# Nanobody design against ribonuclease VapC

The target is the bacterial ribonuclease VapC.

Target sequence: MKLVDTSSWVEYLRDRESEAGDTVEVLVLSGEAAWCDITLVELWQGVRGAREKRELAAMEDEIEHVPVDATVWRLASKLALRSREKGLTVPLSDLVIAACAVAHGLELEHCDKHFDALLPLAKAL

Starting nanobody, numbered sequentially along the chain: QVQLVESGGGSVQPGGSLRLSCVVSGYTFDDYFHGWFRQVPGKGLEWVSGIRGDKKNQYYADSVKGRFTISQDNAKNTVYLQMNSLKPEDTAMYYCAAGPRPLLRRNGFDYWGKGTQVTVSS

All structures and binding outcomes here are computed predictions, not experimental measurements.

## CDR3 and the target's helices

Trial 1 makes three swaps in the binder's CDR3 loop, R105→S, N107→D and F109→L, and computed binding goes down. S105 loses the arginine's salt bridge to target E62 and its contact with target A58 and M59. D107 puts a negative charge beside that same glutamate, where asparagine offers hydrogen bonds, and L109 no longer reaches target L29. Any of these could contribute. The starting design remains the parent, the best design so far and the base for the next trial.

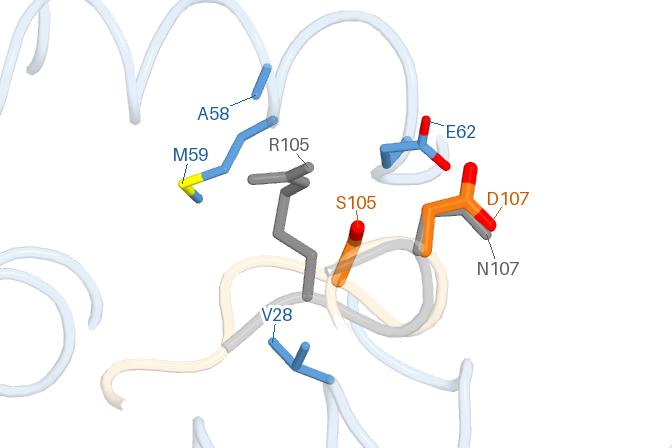
R105→S and N107→D near target V28, A58, M59 and E62, with old side chains in gray, new ones in orange and target residues in blue. Here and below, any dashes link polar atoms that lie close in one sampled model; the discussion ignores those that don't recur across predictions.

Trial 2 makes the CDR3 swap L104→V, and predicted binding is improved. Valine keeps the backbone hydrogen bond to target Y12 but gives up leucine's contact with target L29, so the contacts do not explain the gain. A compact, branched side chain may simply suit the loop's shape. The V104 design becomes the parent.

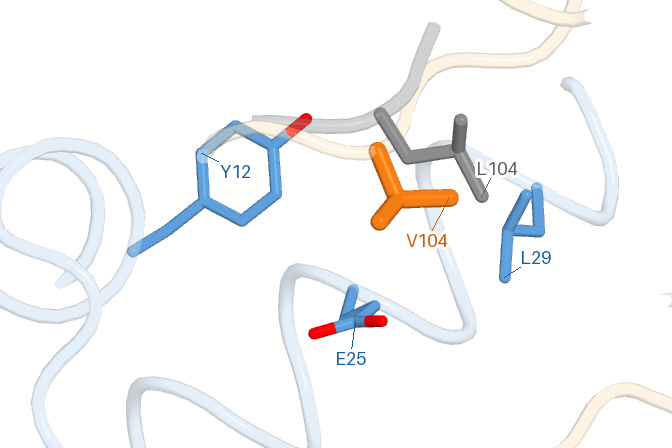
L104→V with target Y12, E25 and L29.

## CDR1 and CDR3 around target L29 and D15

Trial 3 pairs F33→R in CDR1 with R106→P in CDR3, and the modelled interaction gets much weaker. R33 trades a hydrophobic contact with target L29 for a salt bridge to target E25. P106 only grazes the surface, losing the arginine's hydrogen bonds to target L29 and E62, and binder N107 loses its backbone bond to E62 as well. This trial alone cannot apportion the loss.

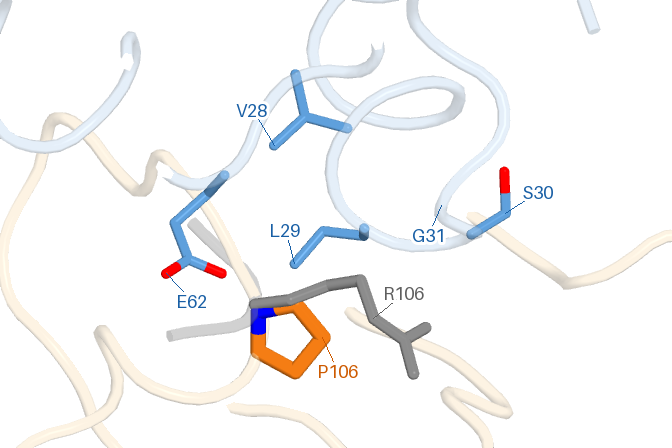
R106→P with target V28, L29, S30, G31 and E62.

In trial 4, F33→R on its own is predicted to be harmful. The arginine forms salt bridges with target D15 and E25, but the phenylalanine's contact with target L29 is gone. Covering that nonpolar side chain appears to be worth more than the added charge pairs.

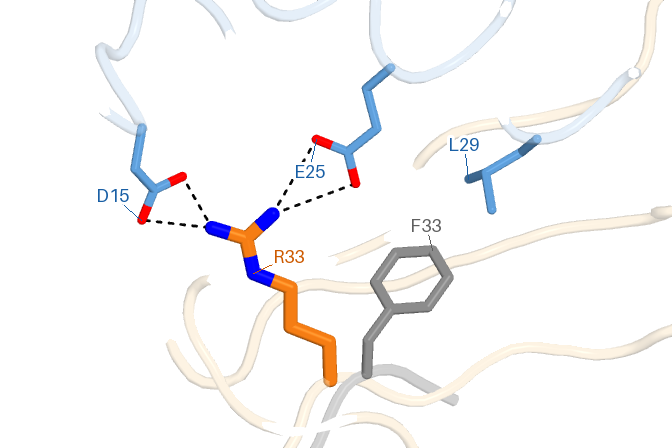
F33→R with target D15, E25 and L29.

Trial 5 tests R106→P alone, and computed binding goes down sharply. In the parent, R106 lies against target L29, hydrogen-bonds to that residue's backbone and uses its own backbone to bond with target E62. Proline merely brushes target V28, and binder N107 again loses its backbone bond. Proline has no amide hydrogen and restricts the backbone, which probably upsets this whole stretch of loop.

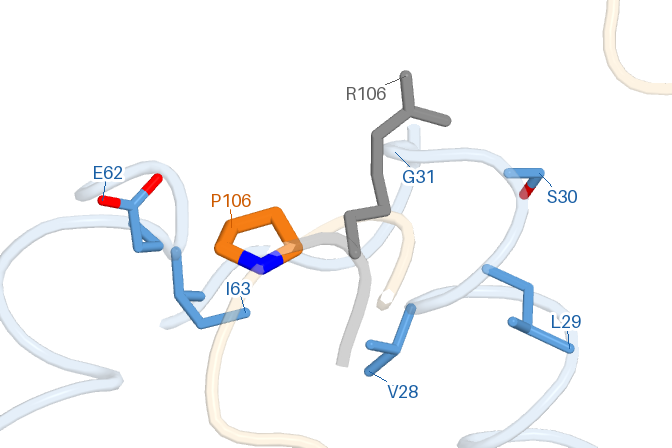
R106→P with target V28 through G31, E62 and I63.

Trial 6 combines P102→R, L103→V and R106→P in CDR3. Predicted binding is greatly reduced. In the parent, P102 rests against target R51 and L103 against target Y12, L13 and E55, but the variant cannot be placed reliably, so its contacts are unknown. R106→P is costly enough alone that little can be concluded about the other two swaps.

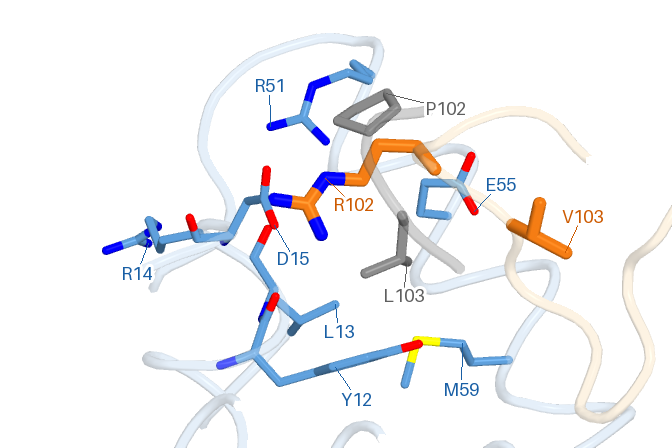
P102→R and L103→V laid onto the parent's pose, near target Y12, L13, D15, R51 and E55.

With F33→R and P102→R together in trial 7, the modelled interaction gets far weaker. R33 again exchanges target L29 for E25. R102 hydrogen-bonds to the backbone of target R14 and R16, but brings its positive charge close to target R51. Binder R52 also shifts a salt bridge from target D15 to D22, while binder Y59 and N107 lose some contact. The drop exceeds that of F33→R alone, suggesting that R102 adds a cost in this setting.

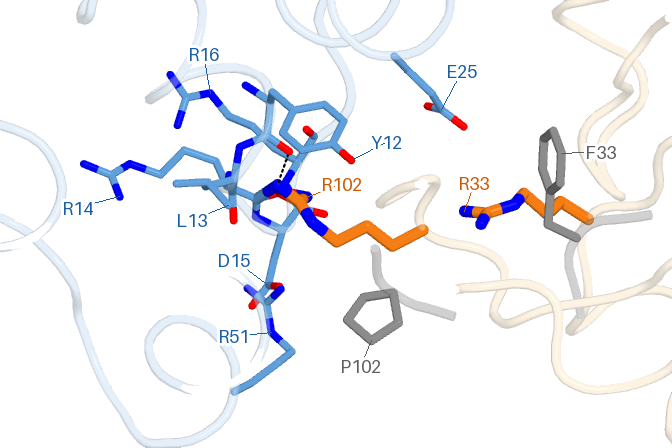
P102→R and F33→R with target R14, D15, R16, E25 and R51.

## CDR2 and the acidic patch

Trial 8 makes the CDR2 swap R52→H, and predicted binding is essentially unchanged. Salt bridges to target D15 and E25 give way to a hydrogen bond with E25, and binder V104 picks up contact with target L29. A polar side chain that still reaches the patch seems sufficient. The parent keeps R52.

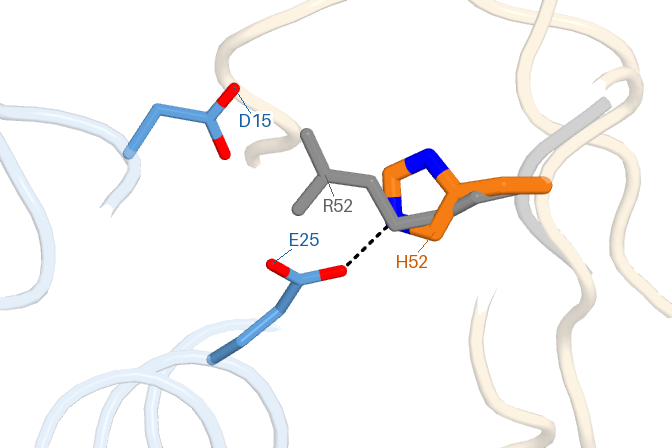
R52→H with target D15 and E25.

In trial 9, K55→R in CDR2 is predicted to be harmless, with no clear gain. Like lysine, arginine forms a salt bridge with target D15 and bonds to its backbone. It still touches target E17 but loses the salt bridge there, while binder V104 again gains target L29. The two basic residues appear to do much the same job, and the parent stands.

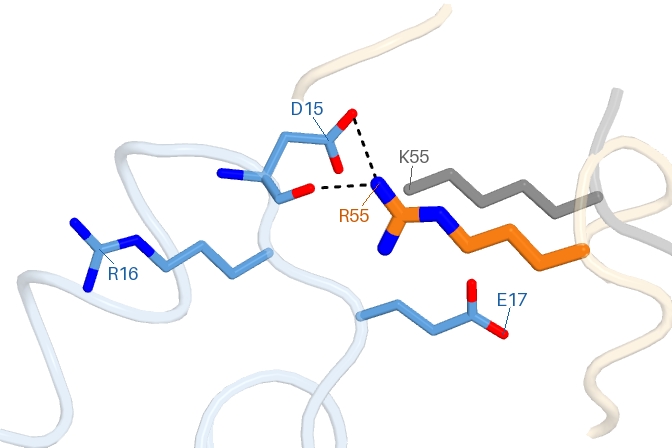
K55→R with target D15, R16 and E17.

Trial 10 brings N57→D and Y59→W in CDR2 together with L103→F in CDR3, and computed binding goes down steeply. No dependable complex emerges, so only the parent offers clues. D57 would place an acid near target D22, tryptophan lacks the tyrosine hydroxyl suited to bonding with that aspartate, and F103 may be too bulky beside target Y12 and L13. These possibilities cannot be separated.

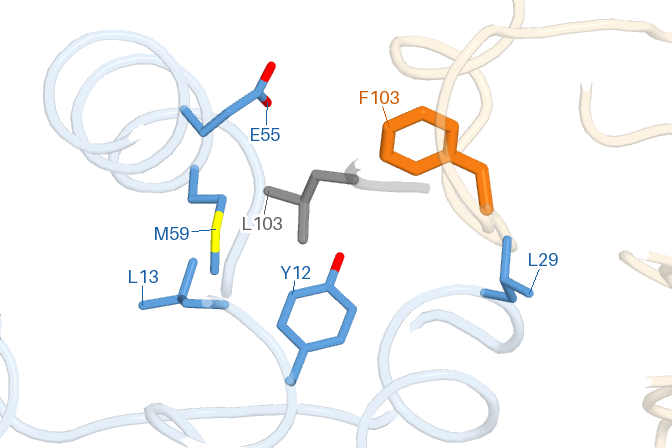
L103→F laid onto the parent's pose, near target Y12, L13, L29, E55 and M59.

Trial 11 joins N57→T in CDR2 to P100→S in CDR3. The modelled interaction gets much weaker, and the binder's position becomes uncertain. The parent's contacts do not explain this, since N57 only skims target D22 and P100 makes no lasting contact. The proline may hold CDR3 in shape, but neither swap is tested alone.

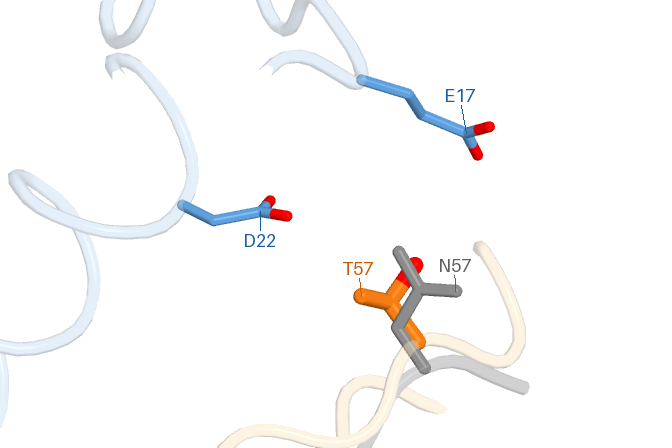
N57→T with target E17 and D22.

## Charged and polar contacts around target E62 and D15

Trial 12 introduces R105→Y and R106→W in CDR3, and predicted binding is greatly reduced. In the parent, R105 forms salt bridges with target E55 and E62, while R106 hydrogen-bonds to the backbone of target L29. The variant has no trustworthy placement. Bulky, uncharged rings are probably poor substitutes for flexible, positive side chains on this acidic surface.

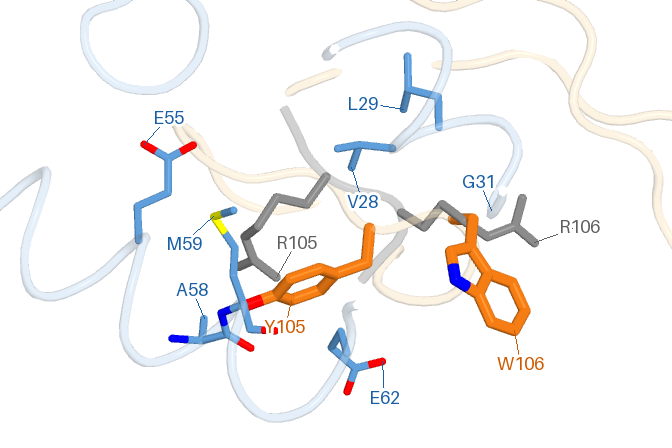
R105→Y and R106→W with target L29, E55, M59 and E62.

Trial 13 makes the single swap R105→M, and computed binding goes down. Methionine keeps contact with target M59 and adds target V28 and A58, but cannot form the salt bridges to target E55 and E62. Binder L103 also slips away from target L13. The extra nonpolar contact apparently does not repay the lost charge.

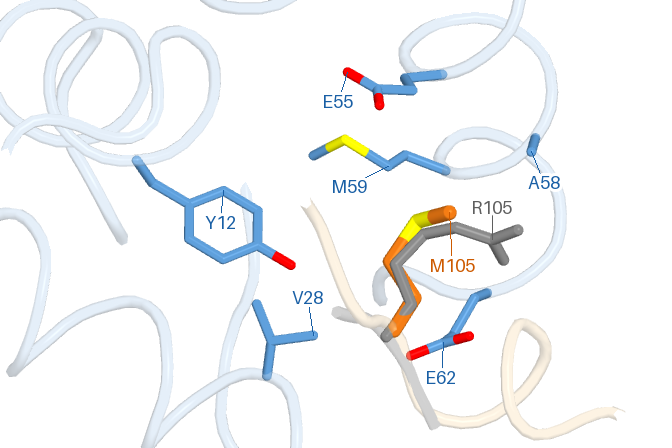
R105→M with target V28, E55, A58, M59 and E62.

With R52→G in CDR2 in trial 14, the modelled interaction gets far weaker. Glycine removes the side chain that pairs with target D15 and E25, and no reliable binding arrangement remains. Since histidine is tolerated here, the likely problem is the loss of any polar reach, or added backbone flexibility, more than the loss of charge itself.

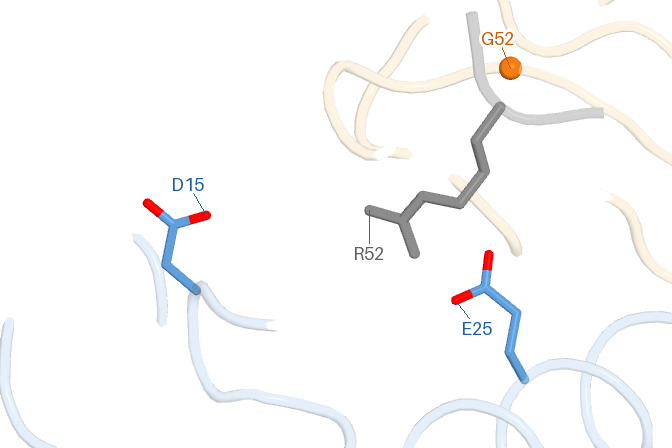
R52→G with target D15 and E25.

Trial 15 changes all three CDRs with F33→Y, K55→E and R106→W, a set predicted to be very harmful. The resulting complex is too uncertain to read. Binder E55 would reverse a charge that pairs with target D15 and E17, while Y33 adds a hydroxyl and W106 a large ring near target L29. Repulsion and poor fit are both plausible.

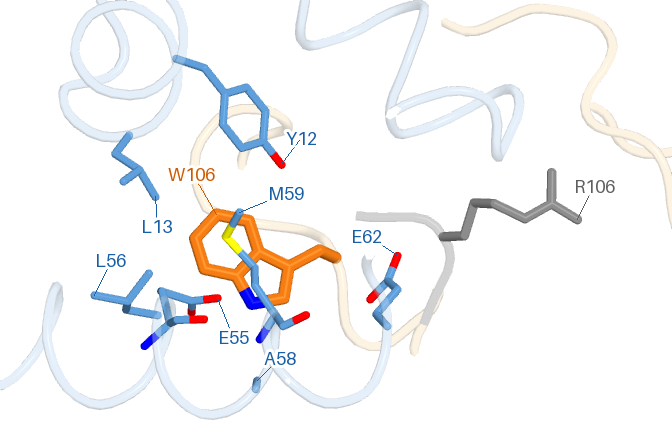
R106→W laid onto the parent's pose, with target Y12, L13, E55, M59 and E62.

Trial 16 makes the CDR3 swap N107→S, and predicted binding is reduced. Serine keeps the backbone hydrogen bond to target E62 and adds a side-chain bond, but no longer lies against the glutamate as asparagine does. That close fit may matter more than the added bond, although the contacts give no firm explanation. The parent still carries only L104→V.

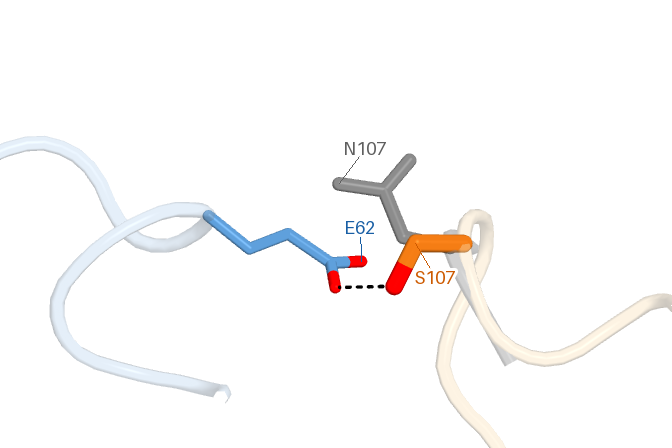
N107→S with target E62.

## The target loop from R14 to E17

Trial 17 combines K55→S and N57→T in CDR2 with G108→S in CDR3, and computed binding goes up. The lysine's salt bridges disappear, but S55 and T57 both hydrogen-bond to target E17. Binder R52 now touches that glutamate too, although binder D54 brings a like charge near it. Binder R105 gains target V28, while S108, like the glycine, makes no steady contact.

Short hydroxyl side chains may let CDR2 settle around target E17, but no single swap can take the credit. All three pass into the new parent. Because N57→T is accommodated here, P100→S becomes the likelier cause of the loss in trial 11.

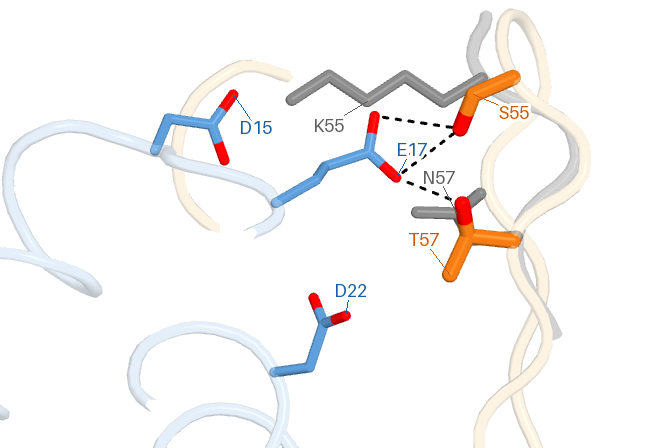
K55→S and N57→T with target D15, E17 and D22.

Trial 18 applies P102→R and L103→V in CDR3, and the pair is predicted to be helpful. Where proline touches target D15 and R51, R102 runs along target D15, R16 and E17 and forms a salt bridge with E17. V103 keeps the leucine's contacts with target Y12, L13 and E55. Binder V104 gains target E25 and L29, while binder W47 loses target S30 and binder R105 loses target V28.

Unlike in trial 6, binder R106 is intact, and unlike in trial 7, R102 finds an acidic partner and is no longer close to target R51. The altered CDR2 may help it do so. Both swaps are kept.

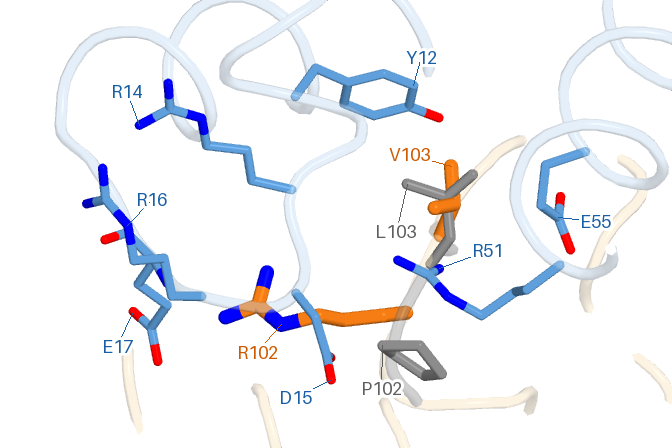
L103→V and P102→R with target Y12, D15, R16, E17, R51 and E55.

## The whole interface

The best design carries K55→S, N57→T, P102→R, L103→V, L104→V and G108→S. Its predicted binding is greatly improved over the start, and its interface is modelled with confidence.

Final sequence: QVQLVESGGGSVQPGGSLRLSCVVSGYTFDDYFHGWFRQVPGKGLEWVSGIRGDSKTQYYADSVKGRFTISQDNAKNTVYLQMNSLKPEDTAMYYCAAGPRRVVRRNSFDYWGKGTQVTVSS

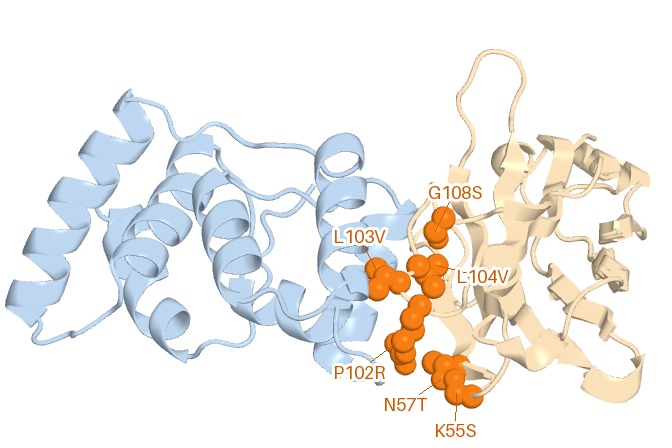
The whole final complex, with the target in pale blue, the binder in pale orange and side chains that differ from the start as orange spheres.

The predictions favor a binder that covers the target's nonpolar helical surface and meets the surrounding acids with positive or hydrogen-bonding groups. Binder F33, framework W47 and F109 gather around target L29, and binder Y59 spans target D22 and V26. Compact hydrophobic residues suit binder positions 103 and 104 beside target Y12.

Near target E55 and E62, the favored binder residues are R105 for its charge, R106 for its hydrogen bonds and N107 for its apparent fit. At the acidic patch, binder position 52 does about equally well with arginine or histidine. Target E17 is best served by binder S55, T57 and R102, though the evidence for these comes from combined swaps.

Single swaps argue against proline at binder position 106, glycine at 52, arginine at 33, methionine at 105 and serine at 107. Combined swaps argue, less firmly, against acids at 55, 57 or 107, large rings at 103, 105 or 106, and replacing P100. A new salt bridge or hydrogen bond does not by itself improve predicted binding, and it has to be weighed against the contact it displaces.